The target is a nucleotidyltransferase domain-containing protein from Neptuniibacter: MTNQQLAKQLGINTATLLDLQQILSTHLSSKNIVNAFGSRSRGNAKKFSDLDLCITGDSLSYTQLAKIKEELSESDIPIFVEVTQETDLSDSFKQAIKEDFINIPF

The starting binder is an antibody Fv, numbered sequentially along each chain: VH: QVQLKESGPGLVAPSQSLSITCTVSGFSLTSYPVNWIRQPPGKGLEWLGMILRRNKTIYNSALKSRLSITKDNSKSQVFLKMNSLQTDDTARYYCARENEEIDFITYLDYWGQGTLVTVSA VL: DIQMTQTTSSLSASLGDRVTISCRASHDIDNFLNWYQQKPDGTLKLLIYYASNLHSGVPSRFSGSGSGTDYSLTISNLEQEDVATYFCQQSDDYRLTFGGGTKLEIK

Folding the sequences together gives this model.
Amino acid sequence: MTNQQLAKQLGINTATLLDLQQILSTHLSSKNIVNAFGSRSRGNAKKFSDLDLCITGDSLSYTQLAKIKEELSESDIPIFVEVTQETDLSDSFKQAIKEDFINIPF
Amino acid sequence: QVQLKESGPGLVAPSQSLSITCTVSGFSLTSYPVNWIRQPPGKGLEWLGMILRRNKTIYNSALKSRLSITKDNSKSQVFLKMNSLQTDDTARYYCARENEEIDFITYLDYWGQGTLVTVSA
Amino acid sequence: DIQMTQTTSSLSASLGDRVTISCRASHDIDNFLNWYQQKPDGTLKLLIYYASNLHSGVPSRFSGSGSGTDYSLTISNLEQEDVATYFCQQSDDYRLTFGGGTKLEIK
């Protein structure tokens, strides 16, 4: 999936997607995978819907996760980006969102 | 019974900061974004910025360095702060609720009455 | 940023007239265009959203049309209460912008 196709699927512009990818690449390694889920992955988001992200792979410390959240909050990205990591989720929640997953490469 | 009401200082000296409070009722700030708009006397409307449901803010790019928008959901209040005031910041300041439909449709469905702020020595 | 232009800054019309107010965007805004009425006391209310949808409680003599970069607000059967300034506003971008306004007077 191209960045243009991914941005359209998520209901965001390409510049927003590039800003997101830059922030993710700054804080995450090749051993991490980021997936979108929720209304933006299902294609029924509104203009101001959150972008919901799940981080999998190598576990992040509290401090590492907080830095990502802070940078997203302070960025020019014009929507709230909710970041969770898989290891913090219940098994039932993980199964519920897994079918919605859309990979966000970085 | 959606209502918004701005409360500001009236008169402010140049170089000082402006603080205006928008008090809302009939809806939750956790459910709707709120925008700030100003109108200089005899002129048009200028969008200043907005605060989303989740404290994310978006600002008019020309004014971003001077603006701060915050809120207190429990008090139903949105706050506008503007630094380094000049006489051309004299305007009526409005807050307005943004409503949201599917397909990215949004609009400002309820407005406060506005509060006049005069910047003068 | 998307610039919104209302080239007519004021117009004068008679009761019962049909008036049309124009608005042009610097870019295609895909019908993400709203119209607001500002009464002489400064109060603002939404009239039309998404180019042509009439907001609840707005009289049916108000209508909106247009697409792409060119949009219009039409007021049929003009009434005294329609004395106001009318603003268009784009919502295609997250950063909102307004037209300069068109002041309507009854002669």

The site centres on two target loops, one bearing Lys47 and Phe48, the other running from Ser75 to Phe80. Heavy-chain Pro33, Met50 and Leu52 gather around target Phe48, while light-chain Tyr94 spans both loops.

All structures and outcomes here are computed, and no affinity is measured. Each round mutates the working design, the best so far, and its mutations carry forward only if the prediction improves.

What happens on changing heavy-chain glutamate 100 to tyrosine, glutamate 101 to aspartate and phenylalanine 104 to asparagine, plus light-chain serine 91 to tyrosine?

Prediction: Predicted affinity decreases sharply, and the antibody cannot be placed reliably. Heavy-chain Glu100 normally hydrogen-bonds to the backbone of target Lys47 and Phe48, so its removal may contribute.

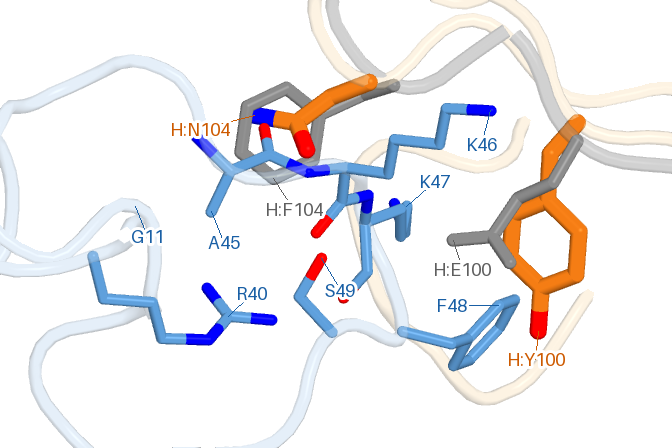
Heavy-chain phenylalanine 104 to asparagine and glutamate 100 to tyrosine, with old side chains gray, new ones orange, and target residues including Lys46 and Phe48 blue. These views use one predicted model apiece and draw its polar contacts as dashes; the description keeps to bonds found in a majority of the models.

How about heavy-chain lysine 56 to glutamine with light-chain aspartate 93 to tryptophan?

Prediction: This is a far poorer predicted binder, with an uncertain interface. Heavy-chain Lys56 donates hydrogen bonds to the backbone of target Leu72, Ser73, Ser75 and Ile77. Such clustered carbonyls probably suit a positive charge better than a neutral amide.

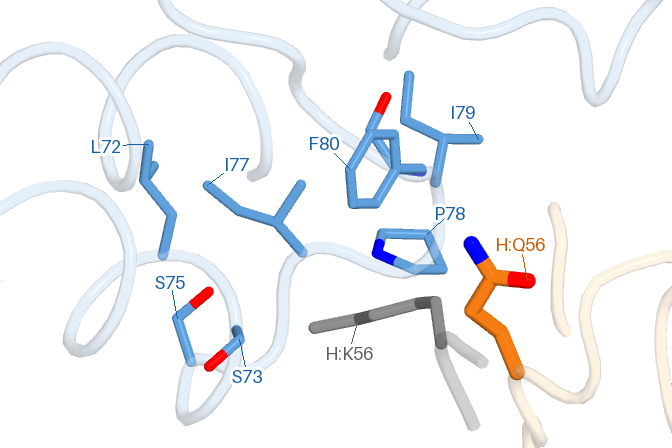
Heavy-chain lysine 56 to glutamine, beside target Leu72, Ser73 and Ser75.

What follows from heavy-chain proline 33 to leucine and phenylalanine 104 to leucine, plus light-chain aspartate 92 to tyrosine?

Prediction: Predicted affinity increases, and this becomes the working design. Heavy-chain Leu33 still rests against target Phe48. Heavy-chain Leu104 trades contact with target Lys46 for Ala45 and bonds to its backbone, perhaps because a smaller side chain lets the loop settle. Light-chain Tyr92 makes no lasting contact.

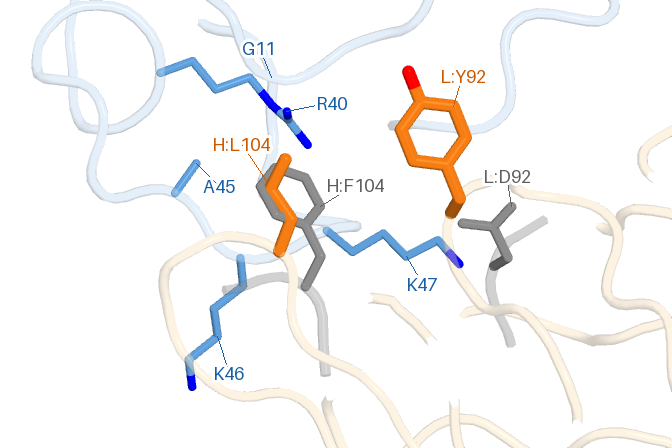
Heavy-chain phenylalanine 104 to leucine and light-chain aspartate 92 to tyrosine, with target Ala45 and Lys47.

What about heavy-chain arginine 53 to phenylalanine and threonine 106 to tryptophan, with light-chain aspartate 93 to tryptophan?

Prediction: A much poorer predicted binder results. Heavy-chain Thr106 and the backbone of light-chain Asp93 both meet target Lys47 beforehand. Tryptophans might crowd that area, but the new geometry is unresolved.

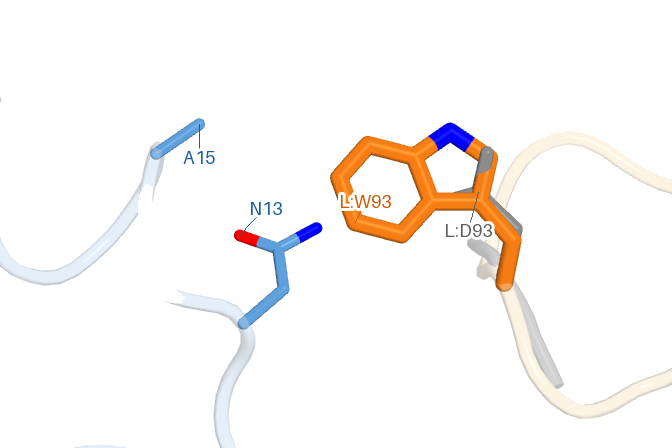
Light-chain aspartate 93 to tryptophan, overlaid on the earlier pose near target Asn13 and Ala15.

What comes of heavy-chain arginine 53 to leucine, isoleucine 58 to leucine and glutamate 100 to proline, plus light-chain serine 91 to methionine?

Prediction: Predicted affinity decreases steeply, leaving no dependable binding mode. Proline cannot reproduce the hydrogen bonds of heavy-chain Glu100 and may also distort its loop.

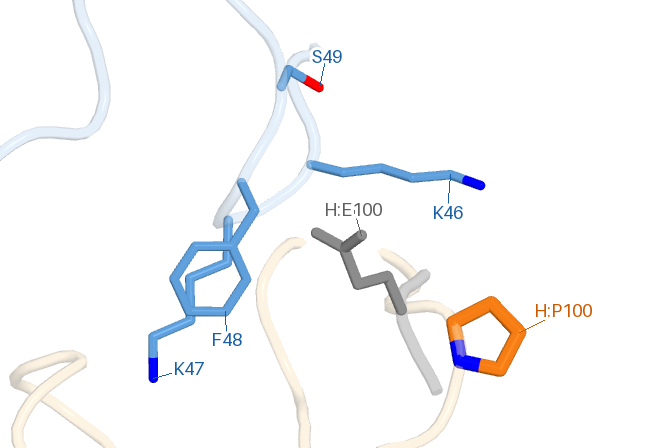
Heavy-chain glutamate 100 to proline, beside target Lys46, Lys47 and Phe48.

How do heavy-chain glutamate 100 to aspartate, glutamate 101 to leucine and threonine 106 to leucine fare?

Prediction: They make a far poorer predicted binder whose placement is unclear. Aspartate keeps the charge but may be too short to reach the backbone of target Lys47 and Phe48.

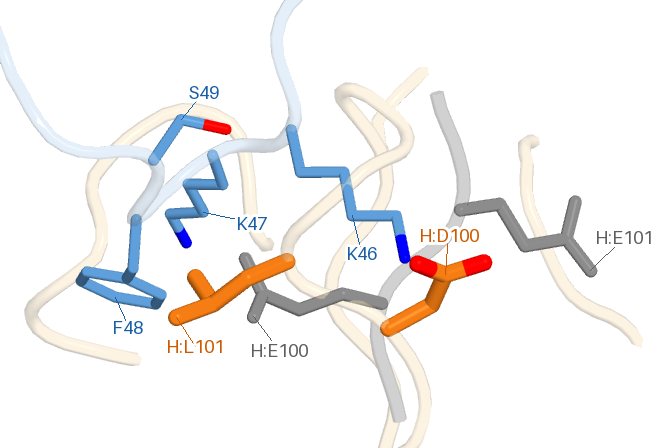
Heavy-chain glutamate 100 to aspartate and glutamate 101 to leucine, overlaid on the earlier pose near target Lys46 and Phe48.

And heavy-chain glutamate 98 to leucine with threonine 106 to tyrosine?

Prediction: The pair gives a better predicted binder and is kept. Heavy-chain Leu98 presses against target Phe48, which the glutamate only grazes, and heavy-chain Tyr106 covers target Phe48 as well as Lys47. A fuller nonpolar enclosure of the ring plausibly helps. The backbone of light-chain Tyr92 also bonds to target Lys47.

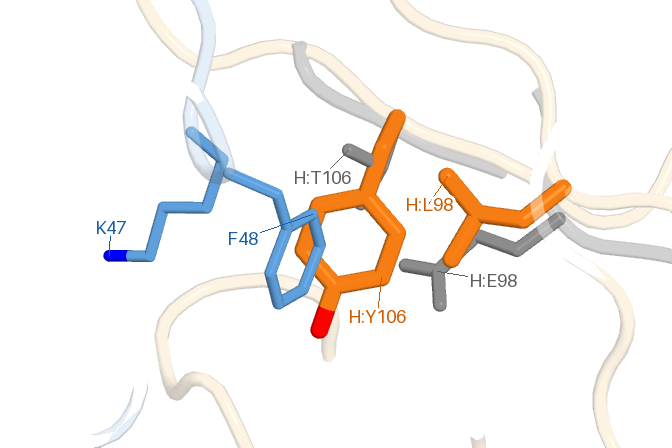
Heavy-chain threonine 106 to tyrosine and glutamate 98 to leucine, with target Lys47 and Phe48.

What is the effect of heavy-chain isoleucine 58 to valine, glutamate 101 to glycine, isoleucine 102 to glutamate and isoleucine 105 to asparagine?

Prediction: Predicted affinity increases, and all four join the working design. Heavy-chain Val58 keeps target Pro78 but lets go of Phe48, and the other three make little or no contact. Light-chain Arg95 gains a bond to the backbone of target Asp76, though the mutated residues' own contacts do not explain the gain.

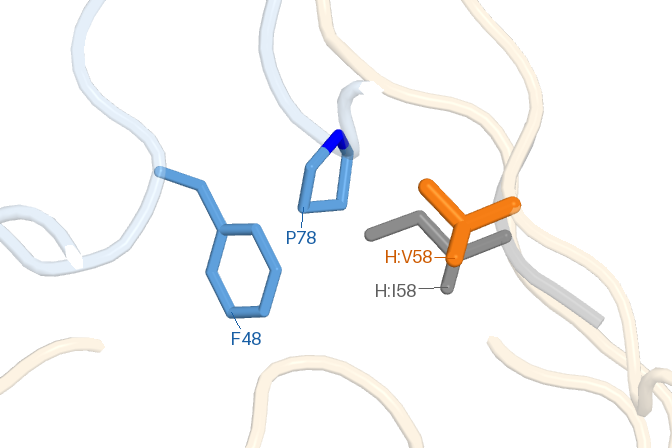
Heavy-chain isoleucine 58 to valine, beside target Phe48 and Pro78.

What about heavy-chain leucine 33 to tyrosine, leucine 52 to tyrosine and glycine 101 to serine, plus light-chain tyrosine 92 to phenylalanine?

Prediction: Predicted affinity decreases greatly, and no trustworthy complex emerges. Both leucines lie against target Phe48, where larger rings may not fit.

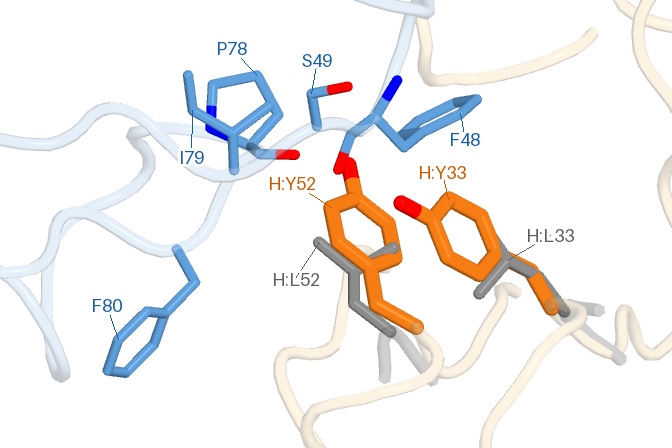
Heavy-chain leucine 52 to tyrosine and leucine 33 to tyrosine, overlaid on the earlier pose near target Phe48 and Ile79.

What follows from heavy-chain arginine 54 to lysine, lysine 56 to leucine and tyrosine 106 to serine, with light-chain asparagine 31 to isoleucine?

Prediction: The variant is a much poorer predicted binder. Heavy-chain Lys54 preserves the salt bridges to target Asp50 and Glu82, and light-chain position 31 stays off the interface. Likelier causes are heavy-chain Leu56, which cannot bond to the carbonyl cluster, and Ser106, which loses target Lys47 and Phe48.

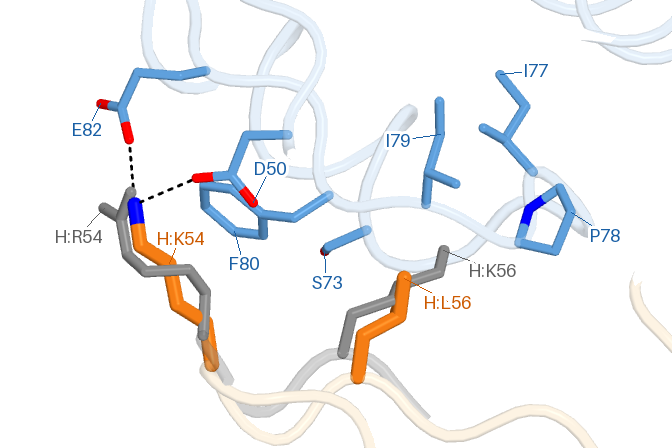
Heavy-chain lysine 56 to leucine and arginine 54 to lysine, with target Asp50, Ile79 and Glu82.

How about heavy-chain methionine 50 to tyrosine, glycine 101 to isoleucine and tyrosine 106 to glutamine, plus light-chain tyrosine 94 to tryptophan?

Prediction: Predicted affinity decreases sharply, despite new hydrogen bonds from heavy-chain Gln106 to target Lys47 and light-chain Trp94 to target Thr16. Heavy-chain Arg54 and Lys56 lose their links to target Glu82 and Leu72 respectively, suggesting that added bulk shifts the fit.

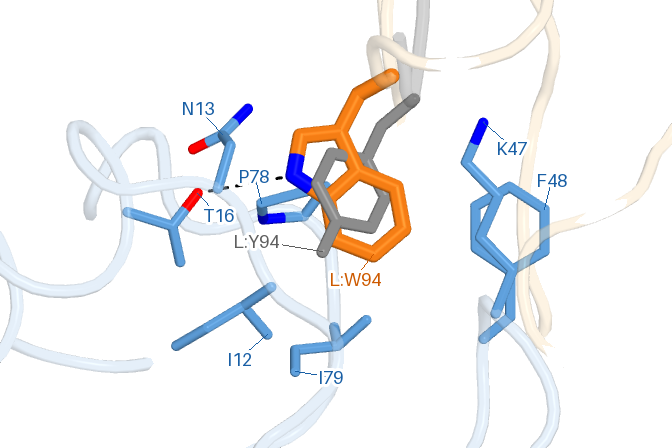
Light-chain tyrosine 94 to tryptophan, among target Thr16, Lys47 and Phe48.

What do heavy-chain arginine 53 to tyrosine and light-chain arginine 95 to valine do?

Prediction: They yield a poorer predicted binder. Heavy-chain position 53 only brushes target Phe48 either way. Light-chain Val95 gives up the bond to the backbone of target Asp76, the more apparent cost.

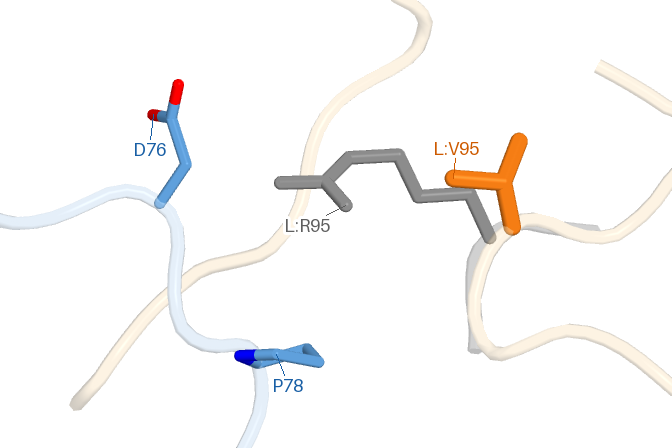
Light-chain arginine 95 to valine, near target Asp76 and Pro78.

And heavy-chain leucine 33 to phenylalanine, with light-chain tyrosine 94 to methionine and arginine 95 to glutamine?

Prediction: There is a large decrease in predicted affinity, and the docking is doubtful. Light-chain Tyr94 touches target Asn13, Lys47, Phe48, Pro78 and Ile79, a surface that flexible methionine may cover poorly.

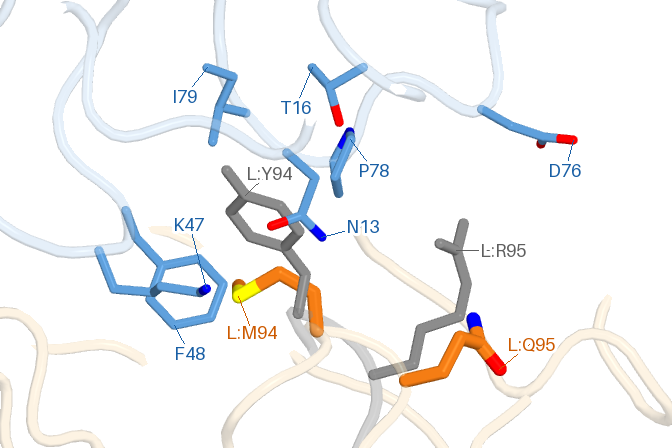
Light-chain tyrosine 94 to methionine and arginine 95 to glutamine, overlaid on the earlier pose near target Phe48, Asp76 and Pro78.

What comes of heavy-chain leucine 33 to serine, valine 58 to isoleucine and tyrosine 106 to proline?

Prediction: This is a far poorer predicted binder. Heavy-chain Ile58 regains target Phe48, but small, polar Ser33 loses it. Heavy-chain Pro106 keeps its contacts yet may bend the loop, since neighbouring Leu104 leaves target Gly11 and Lys47.

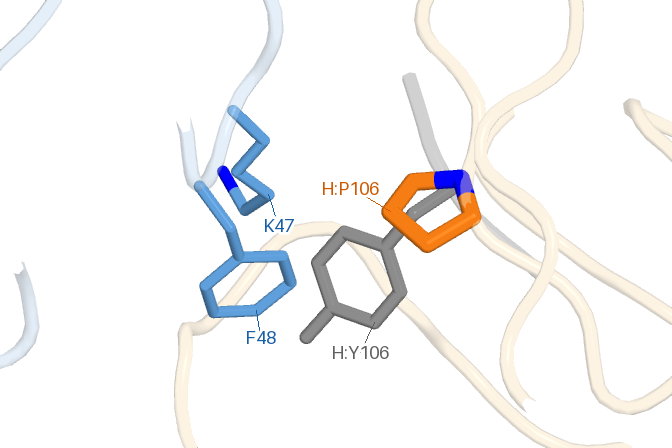
Heavy-chain tyrosine 106 to proline, beside target Lys47 and Phe48.

How do heavy-chain glutamate 100 to aspartate and leucine 104 to valine fare alongside light-chain tyrosine 94 to isoleucine?

Prediction: Predicted affinity decreases greatly, with no settled arrangement. Each mutation shortens a side chain touching the target's Lys46 to Phe48 stretch, so lost reach is a plausible cause.

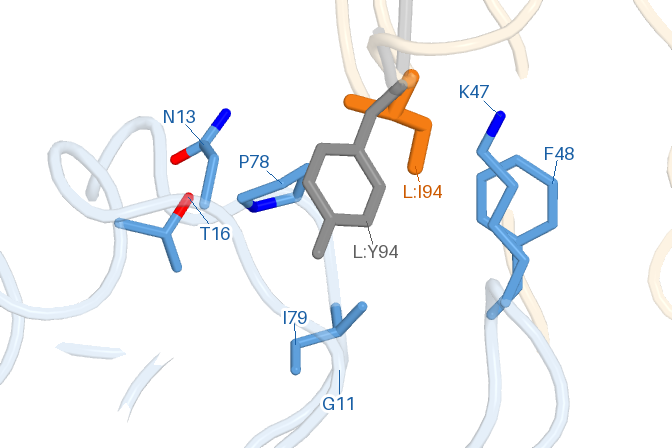
Light-chain tyrosine 94 to isoleucine, among target Lys47, Phe48 and Pro78.

What about heavy-chain leucine 52 to histidine, lysine 56 to asparagine and leucine 104 to isoleucine, plus light-chain arginine 95 to threonine?

Prediction: The result is a much poorer predicted binder. Heavy-chain His52 swaps nonpolar contact for a bond to the backbone of target Phe48, while heavy-chain Asn56 leaves the carbonyl cluster for target Pro78 and Ile79. Heavy-chain Ile104 retains only target Lys47, and light-chain Thr95 loses target Asp76. The new bonds apparently cannot compensate.

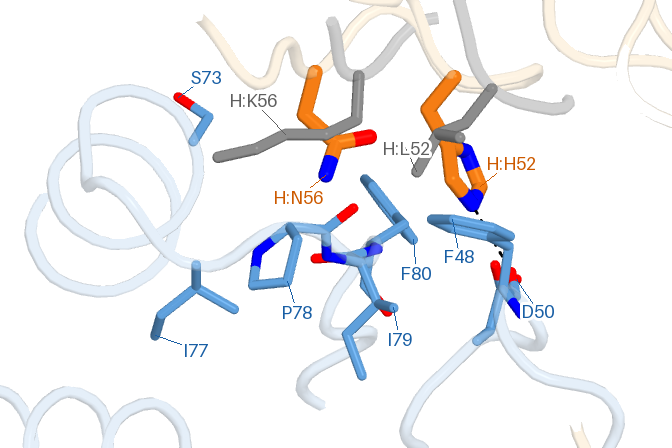
Heavy-chain lysine 56 to asparagine and leucine 52 to histidine, with target Phe48, Pro78 and Ile79.

What happens with heavy-chain leucine 52 to isoleucine and leucine 98 to tyrosine, plus light-chain tyrosine 94 to tryptophan?

Prediction: Predicted affinity decreases. The new tyrosine bonds to target Lys47 and the tryptophan to target Thr16. However, heavy-chain Lys56 loses target Leu72 and Ser73, and heavy-chain Arg54 loses target Glu82. Larger rings again seem to displace existing polar contacts.

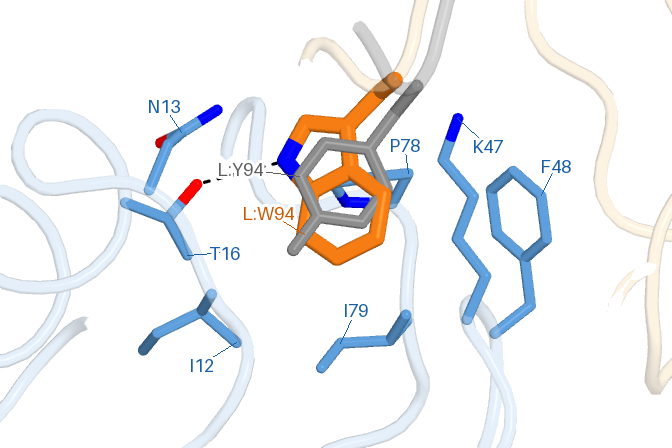
Light-chain tyrosine 94 to tryptophan, near target Ile12, Thr16 and Phe48.

And heavy-chain glutamate 100 to threonine with light-chain tyrosine 94 to arginine?

Prediction: Predicted affinity decreases steeply, and the modelled complex is unreliable. Removing a negative charge and adding a positive one near target Lys46 and Lys47 may cause repulsion.

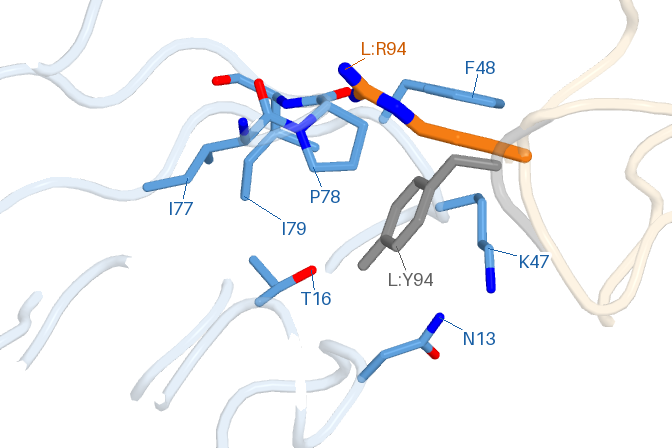
Light-chain tyrosine 94 to arginine, overlaid on the earlier pose near target Lys47, Phe48 and Pro78.

The best design overall carries heavy-chain Leu33, Val58, Leu98, Gly101, Glu102, Leu104, Asn105 and Tyr106 with light-chain Tyr92, and is a far better predicted binder than the start.

Its sequence is: VH: QVQLKESGPGLVAPSQSLSITCTVSGFSLTSYLVNWIRQPPGKGLEWLGMILRRNKTVYNSALKSRLSITKDNSKSQVFLKMNSLQTDDTARYYCARLNEGEDLNYYLDYWGQGTLVTVSA VL: DIQMTQTTSSLSASLGDRVTISCRASHDIDNFLNWYQQKPDGTLKLLIYYASNLHSGVPSRFSGSGSGTDYSLTISNLEQEDVATYFCQQSYDYRLTFGGGTKLEIK

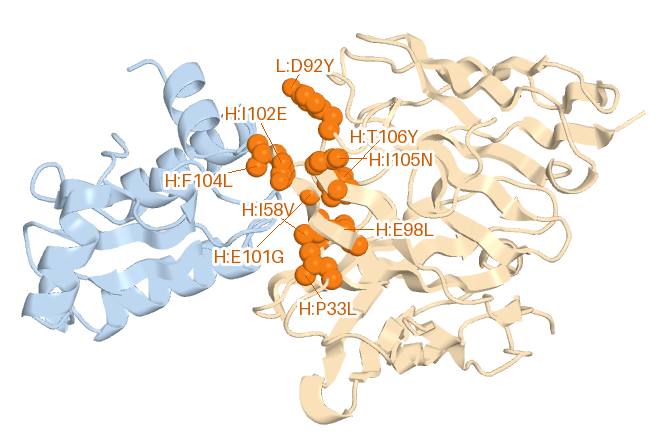
The whole final complex, with the target pale blue, the binder pale orange and side chains that differ from the start as orange spheres.

Because mutations come in groups, preferences at single positions are inferences. The predictions favor a snug, largely nonpolar pocket for target Phe48, built from heavy-chain Leu33, Met50, Leu52, Leu98 and Tyr106. They also favor leucine at heavy-chain 104 beside target Lys47, and tyrosine at light-chain 94 to span both loops.

Around that core, they favor long, charged side chains: heavy-chain Lys56 in the carbonyl cluster, heavy-chain Glu100 at the backbone of target Phe48, and light-chain Arg95 at the backbone of target Asp76. Heavy-chain Arg54 pairs with target Asp50 and Glu82, and heavy-chain Lys64 with target Asp76.

The changes to avoid, by these predictions, are replacing heavy-chain Lys56 or Glu100, replacing light-chain Tyr94 or Arg95, and putting aromatic or polar residues at heavy-chain 33, 50 or 52. A new hydrogen bond appears to be a poor trade when it disturbs these anchors.